# A two-helix minibinder against lumazine synthase

The target was a bacterial 6,7-dimethyl-8-ribityllumazine synthase, an enzyme of riboflavin biosynthesis. The site combined helical surface, carrying both nonpolar and charged side chains, with neighboring loops.

Target sequence: MPKFIEGNLDAKGLTFGIVVSRFNSFICERLLEGAIDALVRHGANETDITVARIPGAFEIPLAAKTMAASQKFDAVICLGAVIRGSTPHFEYVSSEVSKGVASVSLESGLPIAFGVLTTDTIEQAVERAGTKAGNKGFEAAVTAIETVNVIKAMK

Starting binder, 65 residues: SNPFEGLSGEEREALQIEKDRRYYQDALRYYTRELIEAIRRGDSEQRVQQLREAVKVAIRGLERL

Modelled complex:
Amino acid sequence: MPKFIEGNLDAKGLTFGIVVSRFNSFICERLLEGAIDALVRHGANETDITVARIPGAFEIPLAAKTMAASQKFDAVICLGAVIRGSTPHFEYVSSEVSKGVASVSLESGLPIAFGVLTTDTIEQAVERAGTKAGNKGFEAAVTAIETVNVIKAMK
Amino acid sequence: SNPFEGLSGEEREALQIEKDRRYYQDALRYYTRELIEAIRRGDSEQRVQQLREAVKVAIRGLERL
């Protein structure tokens, strides 16, 4: 029978950095509310949560790297909204943000949860930021908690 | 049978509908304000159209409830 290593959802005593984009700020502020709610609901102290607001999703990887390099956090949560529009840059922004965040996480060894909405329509993004269809920020925070705990259990 | 399960389920659904109503009402207020400001500033037609679509999304969300 194999041994299973699992991470619980207890955030007690953990510290979190949150990077949130100001672009599409209605959506992004709802993502932030969901992330904080998830952390607190799972036992985090509000005073152990640090939020950095940045201009847009493109700036997320640098901000995440800055938080990781500070060594102040058990995990980082990245929040943003990249919505396909009439501009030709959607594919570049969505790809560069996801690749950049993944690179920072591997380089630093720090759990970094990706709560950046990448959608074809604004309706899809609005629905994923706080309706009964869910909140991507909440989901990313839960992923951060579990990932911290499973990696700790692996060591 | 547990009589509280039926009442709890109905109460949860009603609470979720009210949360969704407030969410779309907040979106409608926010995007309508942004649209008016964008028009007054003379923002690009592309920006104005994105905000018109966002207003429509909020209205459609309210209509589905």
């Amino acid at each position: 029978m194999p041994k299973f290593i699992e991470g619980n959802l207890d955030a007690k005593g953990l510290t979190f950095g949150i990077v949130v984009s100001r672009f599409n700020s209605f959506i992004c502020e709802r993502l932030l509310e969901g992330a904080i709610d998830a952390l607190v609901r799972h036992g985090a102290n509000e005073t152990d949560i640090t939020v950095a607001r940045i201009p847009g999703a493109f700036e997320i990887p640098l901000a995440a790297k800055t938080m990781a390099a500070s060594q102040k956090f058990d995990a980082v949560i990245c929040l943003g909204a990249v919505i396909r529009g009439s501009t030709p840059h959607f594919e570049y922004v969505s790809s560069e943000v996801s690749k950049g965040v993944a690179s920072v996480s591997l380089e630093s060894g720090l759990p970094i949860a990706f709560g950046v909405l990448t959608t074809d329509t604004i309706e899809q993004a609005v629905e994923r930021a706080g309706t009964k269809a869910g909140n991507k920020g909440f989901e990313a925070a839960v992923t951060a908690i579990e990932t911290v705990n499973v990696i700790k259990a692996m060591k | 049978s547990n009589p509280f399960e039926g009442l709890s389920g109905e109460e949860r659904e009603a609470l979720q509908i009210e949360k969704d109503r407030r969410y779309y009402q907040d979106a409608l207020r926010y995007y309508t304000r942004e649209l008016i400001e964008a028009i007054r500033r003379g923002d690009s037609e592309q920006r104005v159209q994105q905000l018109r679509e966002a207003v429509k999304v909020a209205i459609r969300g309210l209509e589905r409830l």

All structures and binding effects here were model predictions, and experiments might show something different.

## The helix facing the target's Phe26

The first design made two replacements in the binder's first helix, Tyr23Ile and Ala27Met. Tyr23 had rested on the target's Phe26, Arg30, Val126 and Ala129 to Thr131, hydrogen bonding to the Val126 backbone, while Ala27 had touched only Phe26. Predicted affinity was higher, and both replacements were carried forward. Ile23 kept Phe26, Gly130 and Thr131, and Met27 reached across Phe26, Ile122 and Val126. Better coverage of this nonpolar patch may have outweighed the lost hydrogen bond, though neither replacement was tested alone.

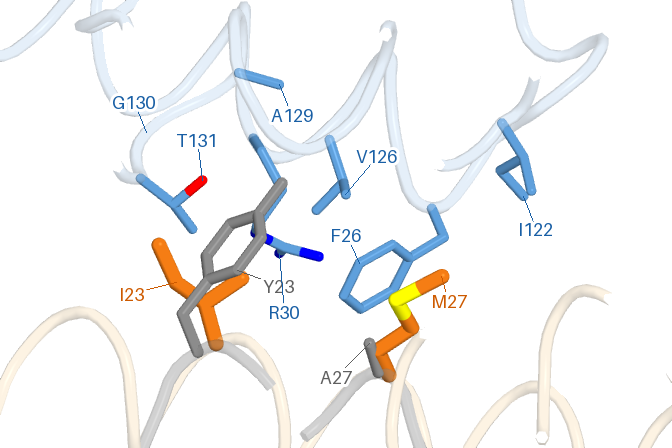
Tyr23Ile and Ala27Met near the target's Phe26, Ile122, Val126 and Thr131, with old side chains gray, new ones orange and target residues blue. These views use one predicted model apiece and draw its polar contacts as dashes; the description keeps to bonds found in a majority of the models.

Next came Pro3Trp and Met27Phe. Pro3, in a binder loop, had leaned on the target's Arg41, and Met27 on Phe26, Ile122 and Val126. Computed binding went down sharply against the best design so far. Trp3 only grazed Arg41, while Phe27 kept methionine's partners. A rigid ring may have fitted less well than a flexible chain, but either replacement could have been responsible.

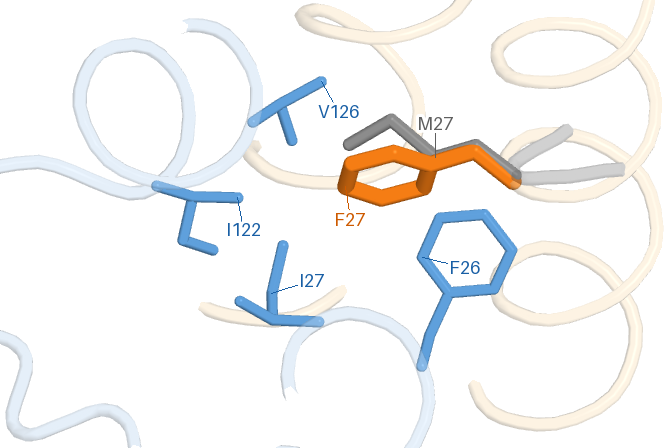
Met27Phe beside the target's Phe26, Ile27, Ile122 and Val126.

Tyr31Gln replaced a first-helix ring that lay against the target's Phe26 and Ile122. This design was predicted to bind more weakly. Gln31 hardly reached Phe26 and lost Ile122, although the binder's Glu53 and Val57 now met that residue. A polar amide was probably a poor substitute for a broad aromatic face.

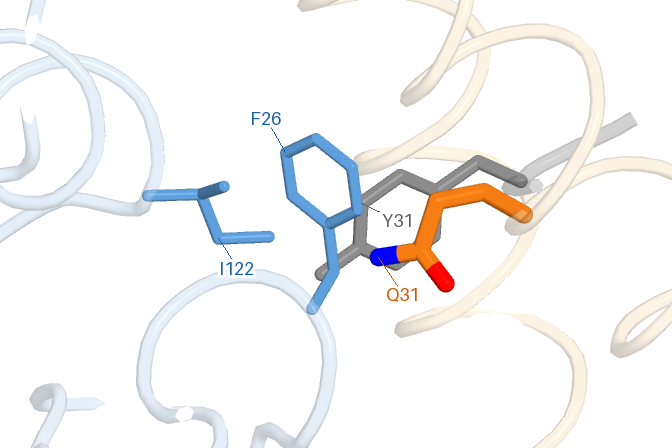
Tyr31Gln with the target's Phe26 and Ile122.

## The flanks and middle of the helical face

Lys19Arg was paired with Arg60Leu. Lys19, in the first helix, had no lasting target contact, whereas Arg60, in the second, formed a salt bridge with the target's Glu123. Predicted affinity was lower. Arg19 just brushed Gly130 and Thr131, and Leu60 found no stable partner. Losing the charge pair was a plausible cause, though the two effects could not be separated.

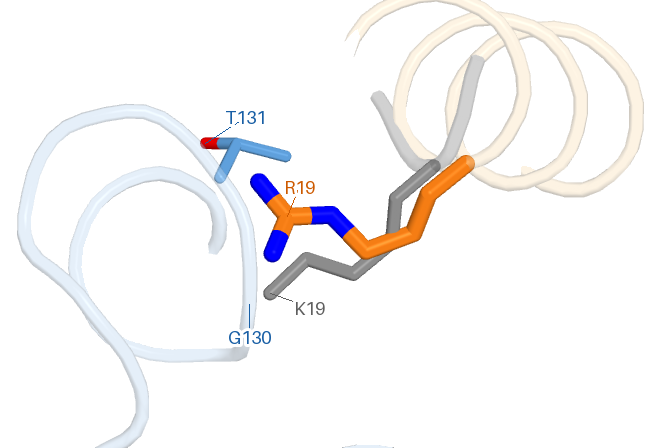
Lys19Arg near the target's Gly130 and Thr131.

Asp26Ile changed a first-helix residue lying against the target's Phe26. The design was predicted to bind much more weakly, and it could not be placed reliably on the target. Isoleucine might seem a natural partner for an aromatic ring, but its branching near the backbone may have suited this spot poorly.

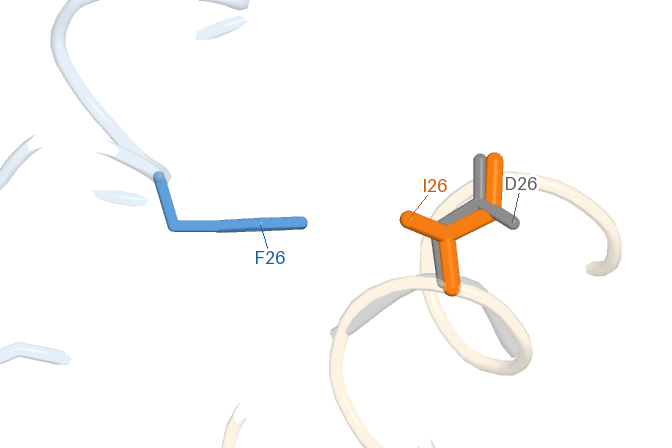
Asp26Ile, overlaid on the earlier design's pose, beside the target's Phe26.

With Tyr31Arg, a charged chain took the place of the ring covering the target's Phe26 and Ile122. Computed binding fell steeply, and no dependable binding arrangement emerged. Together with the glutamine result, this suggested that the position needed a large, mostly nonpolar surface.

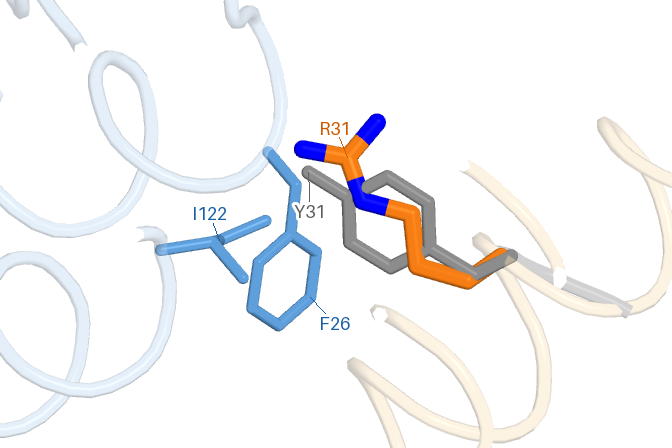
Tyr31Arg, superimposed on the earlier design's pose, with the target's Phe26 and Ile122.

## Around the target's Gly130 loop and Val126

Asp20Glu lengthened a first-helix acid that rested on the target's Thr131. Predicted affinity was higher, making this the best design so far. Glu20 still lay against Thr131, so the contacts did not explain the gain. Glutamate favors helices more than aspartate does, which may have helped.

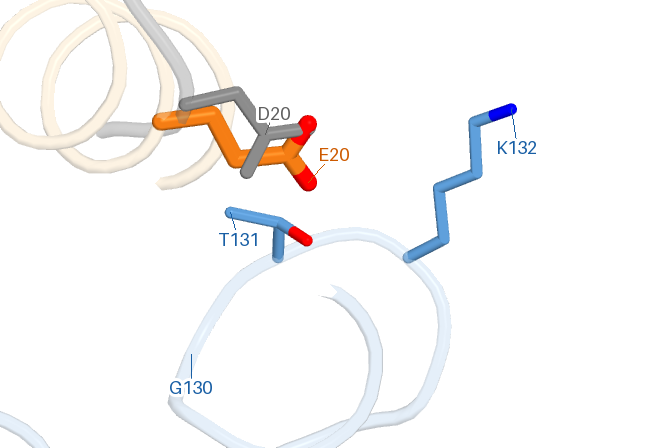
Asp20Glu beside the target's Gly130, Thr131 and Lys132.

Met27Ile was then tried alone, at a point when the methionine touched the target's Phe26 and Val126. Computed binding went far down. Ile27 kept both partners, but the binder's Ile23 lost Phe26 and its Tyr30 lost a hydrogen bond to the target's Ser25. The shorter, branched side chain may have changed how the helix sat.

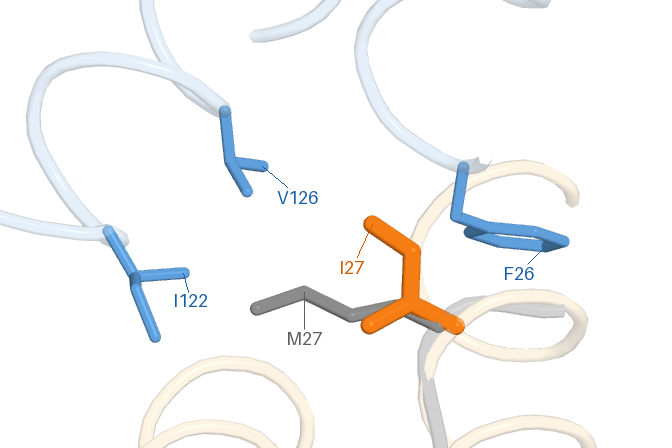
Met27Ile among the target's Phe26, Ile122 and Val126.

Lys19Met removed the charge from a binder residue with no persistent target partner. The design was predicted to bind far more weakly, and its position on the target was uncertain. The contacts offered no explanation, although lysine may have supported the binder's own fold or charge balance.

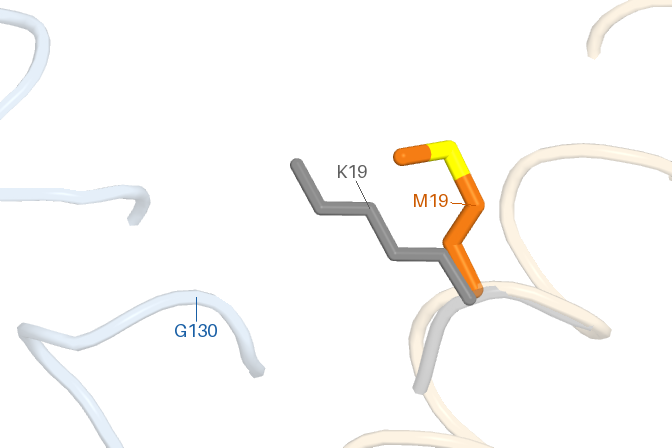
Lys19Met, laid over the earlier design's pose, near the target's Gly130.

## The two helices and their charged border

Another design combined Met27Phe with Arg64Ala. Met27 had contacted the target's Phe26 and Val126, and Arg64, in the second helix, had sat near the target's similarly charged Lys132. Predicted affinity was much lower. Ala64 made no lasting contact. Phe27 retained methionine's partners and added the target's Ile27, but the binder's Tyr31 came away from Phe26 and Ile122, hinting that the new ring crowded it out.

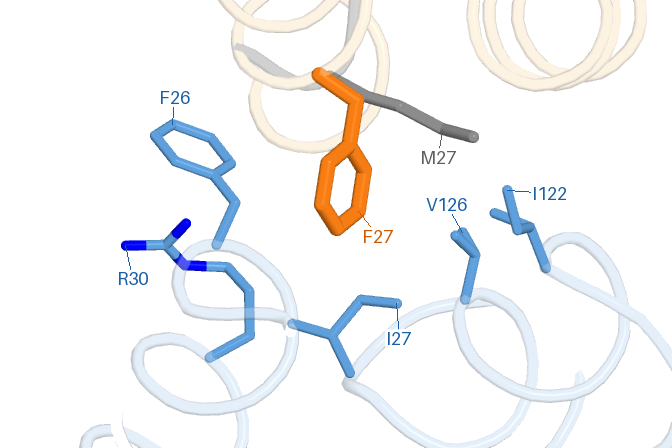
Met27Phe with the target's Phe26, Ile27, Arg30, Ile122 and Val126.

Arg64Met, on its own, also removed the positive charge near the target's Lys132. Computed binding was essentially unchanged, and the replacement was not kept. Met64 had no regular target partner. The arginine therefore seemed dispensable, which made Phe27 the likelier cause of the previous drop.

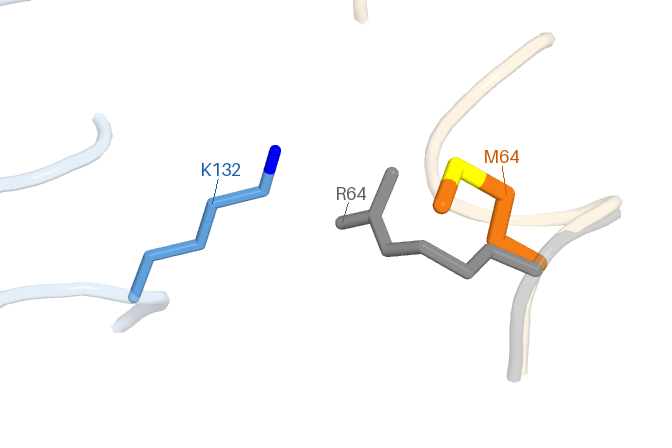
Arg64Met near the target's Lys132.

Asp26Thr came together with Arg60Phe. Asp26 had lain against the target's Phe26, while Arg60 only skimmed Glu123 in the best design so far. Computed binding dropped heavily, with no trustworthy placement of the binder. Threonine branches near the backbone as isoleucine does, and phenylalanine cannot pair with an acid's charge, so either could have contributed.

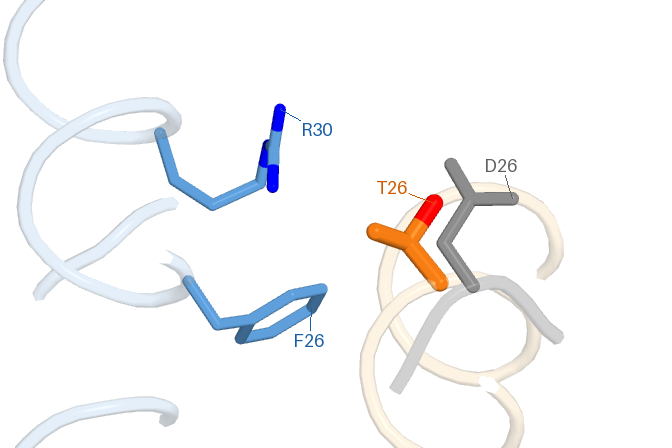
Asp26Thr, overlaid on the earlier design's pose, near the target's Phe26 and Arg30.

Gln46Lys altered a second-helix residue in faint contact with the target's loop residue Gly85. Predicted affinity stayed about level, so the glutamine remained. Lys46 formed no stable contact, consistent with a peripheral position that contributed little.

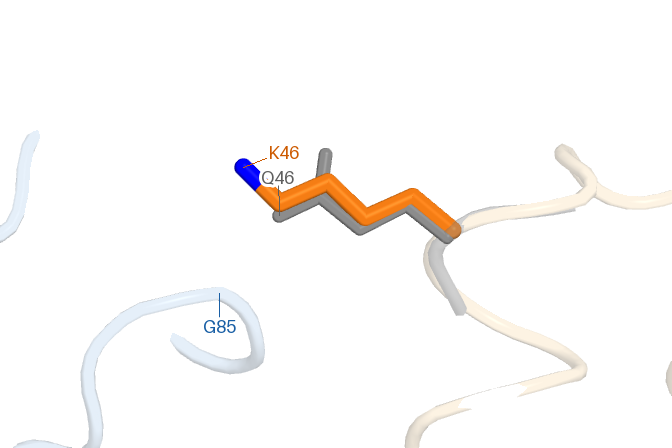
Gln46Lys near the target's Gly85.

## The target's Phe26 and Ile122 patch and its rim

Tyr30Leu and Tyr31Phe changed neighboring residues in the first helix. Both tyrosines had touched the target's Phe26, with Tyr30 also hydrogen bonding to Ser25 and Tyr31 reaching Ile122. The design was predicted to bind more tightly and became the best design so far.

Leu30 stayed on Phe26, and Phe31 kept both of its partners. Elsewhere, the binder's Tyr24 gained the target's Val126, Met27 regained Ile122, and Arg64 formed a salt bridge with Glu123. Hydrogen bonds to the target's Ser25, Arg84 and Ser86 disappeared. Closer nonpolar packing probably outweighed those losses, but the credit belonged to the pair.

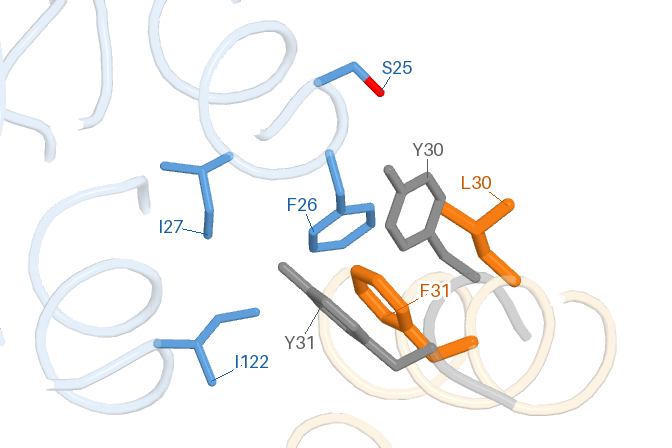
Tyr30Leu and Tyr31Phe beside the target's Ser25, Phe26, Ile27 and Ile122.

Glu20Arg and Met27Glu followed, at positions that had rested on the target's Thr131 and on its Phe26 and Ile122, respectively. Predicted affinity was far lower, and the complex had no well-defined arrangement. Burying an acid against nonpolar residues was a likely penalty, and the charge reversal near the target's Lys132 may have added to it.

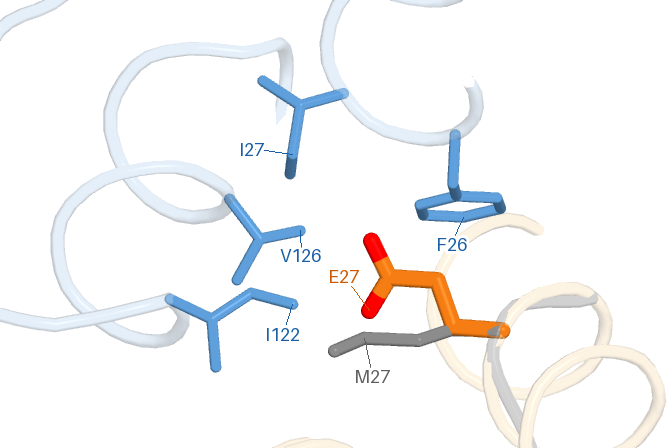
Met27Glu, superimposed on the earlier design's pose, with the target's Phe26, Ile27, Ile122 and Val126.

## The target's Glu123 to Thr131 stretch

Tyr24Thr was combined with Arg60His. The binder's Tyr24 had covered the target's Val126 and Thr131, hydrogen bonding to the latter, and Arg60 had formed a salt bridge with Glu123. Computed binding went down a long way, and the binder could not be positioned with confidence. Both new side chains were shorter and may have failed to reach those partners.

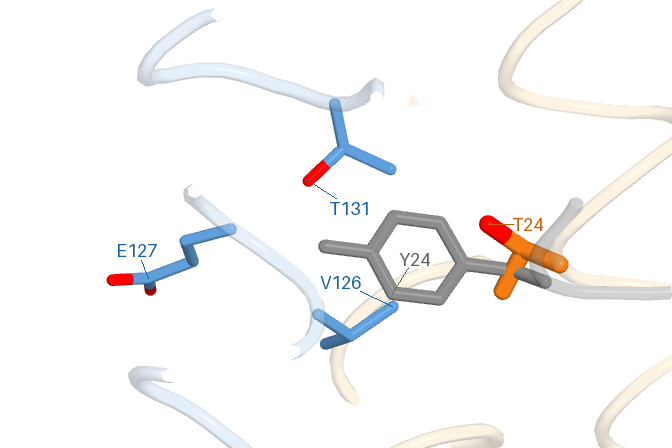
Tyr24Thr, laid over the earlier design's pose, near the target's Val126, Glu127 and Thr131.

Val57Tyr enlarged a second-helix residue that sat against the target's Glu123. This design was predicted to bind more weakly. Tyr57 extended to Val126 and Glu127, and hydrogen bonds to the target's Arg84 and Ser86 returned. However, the binder's Tyr24 lost Val126 and its hydrogen bond to Thr131, and Met27 lost Ile122. The added bulk apparently displaced more useful contacts than it created.

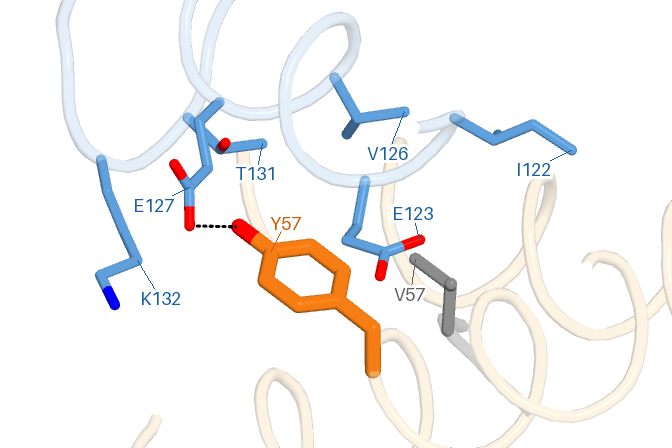
Val57Tyr among the target's Ile122, Glu123, Val126, Glu127 and Thr131.

## The whole interface

The best design overall carried Asp20Glu, Tyr23Ile, Ala27Met, Tyr30Leu and Tyr31Phe. Its predicted affinity was much higher than that of the starting binder, and its interface was modelled with confidence.

Final binder: SNPFEGLSGEEREALQIEKERRIYQDMLRLFTRELIEAIRRGDSEQRVQQLREAVKVAIRGLERL

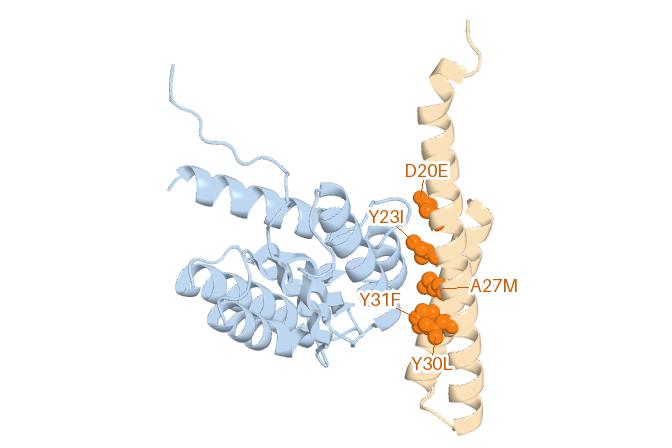
The final complex, with the target pale blue, the binder pale orange and side chains that differ from the start as orange spheres.

The predictions favored nonpolar coverage of the target's Phe26 and Ile122, chiefly from the binder's first helix. That meant flexible methionine at 27 and an aromatic ring at 31, with aliphatic Ile23 and Leu30 alongside. Toward the target's Val126 and Thr131, they favored glutamate at 20 and keeping Tyr24. In the second helix, compact Val57 and positively charged Arg60 faced the target's Glu123, although Arg60 and Tyr24 were never changed alone. Positions 46 and 64 tolerated the single replacements tried.

The predictions argued against polar or charged replacements at 31, branched, aromatic or acidic ones at 27, and a bulky ring at 57. They also favored leaving Lys19 and Asp26 in place, even though their contacts looked modest. Throughout, preserving the fit around the target's Phe26, Ile122 and Val126 appeared to matter more for computed binding than adding contacts at the edges.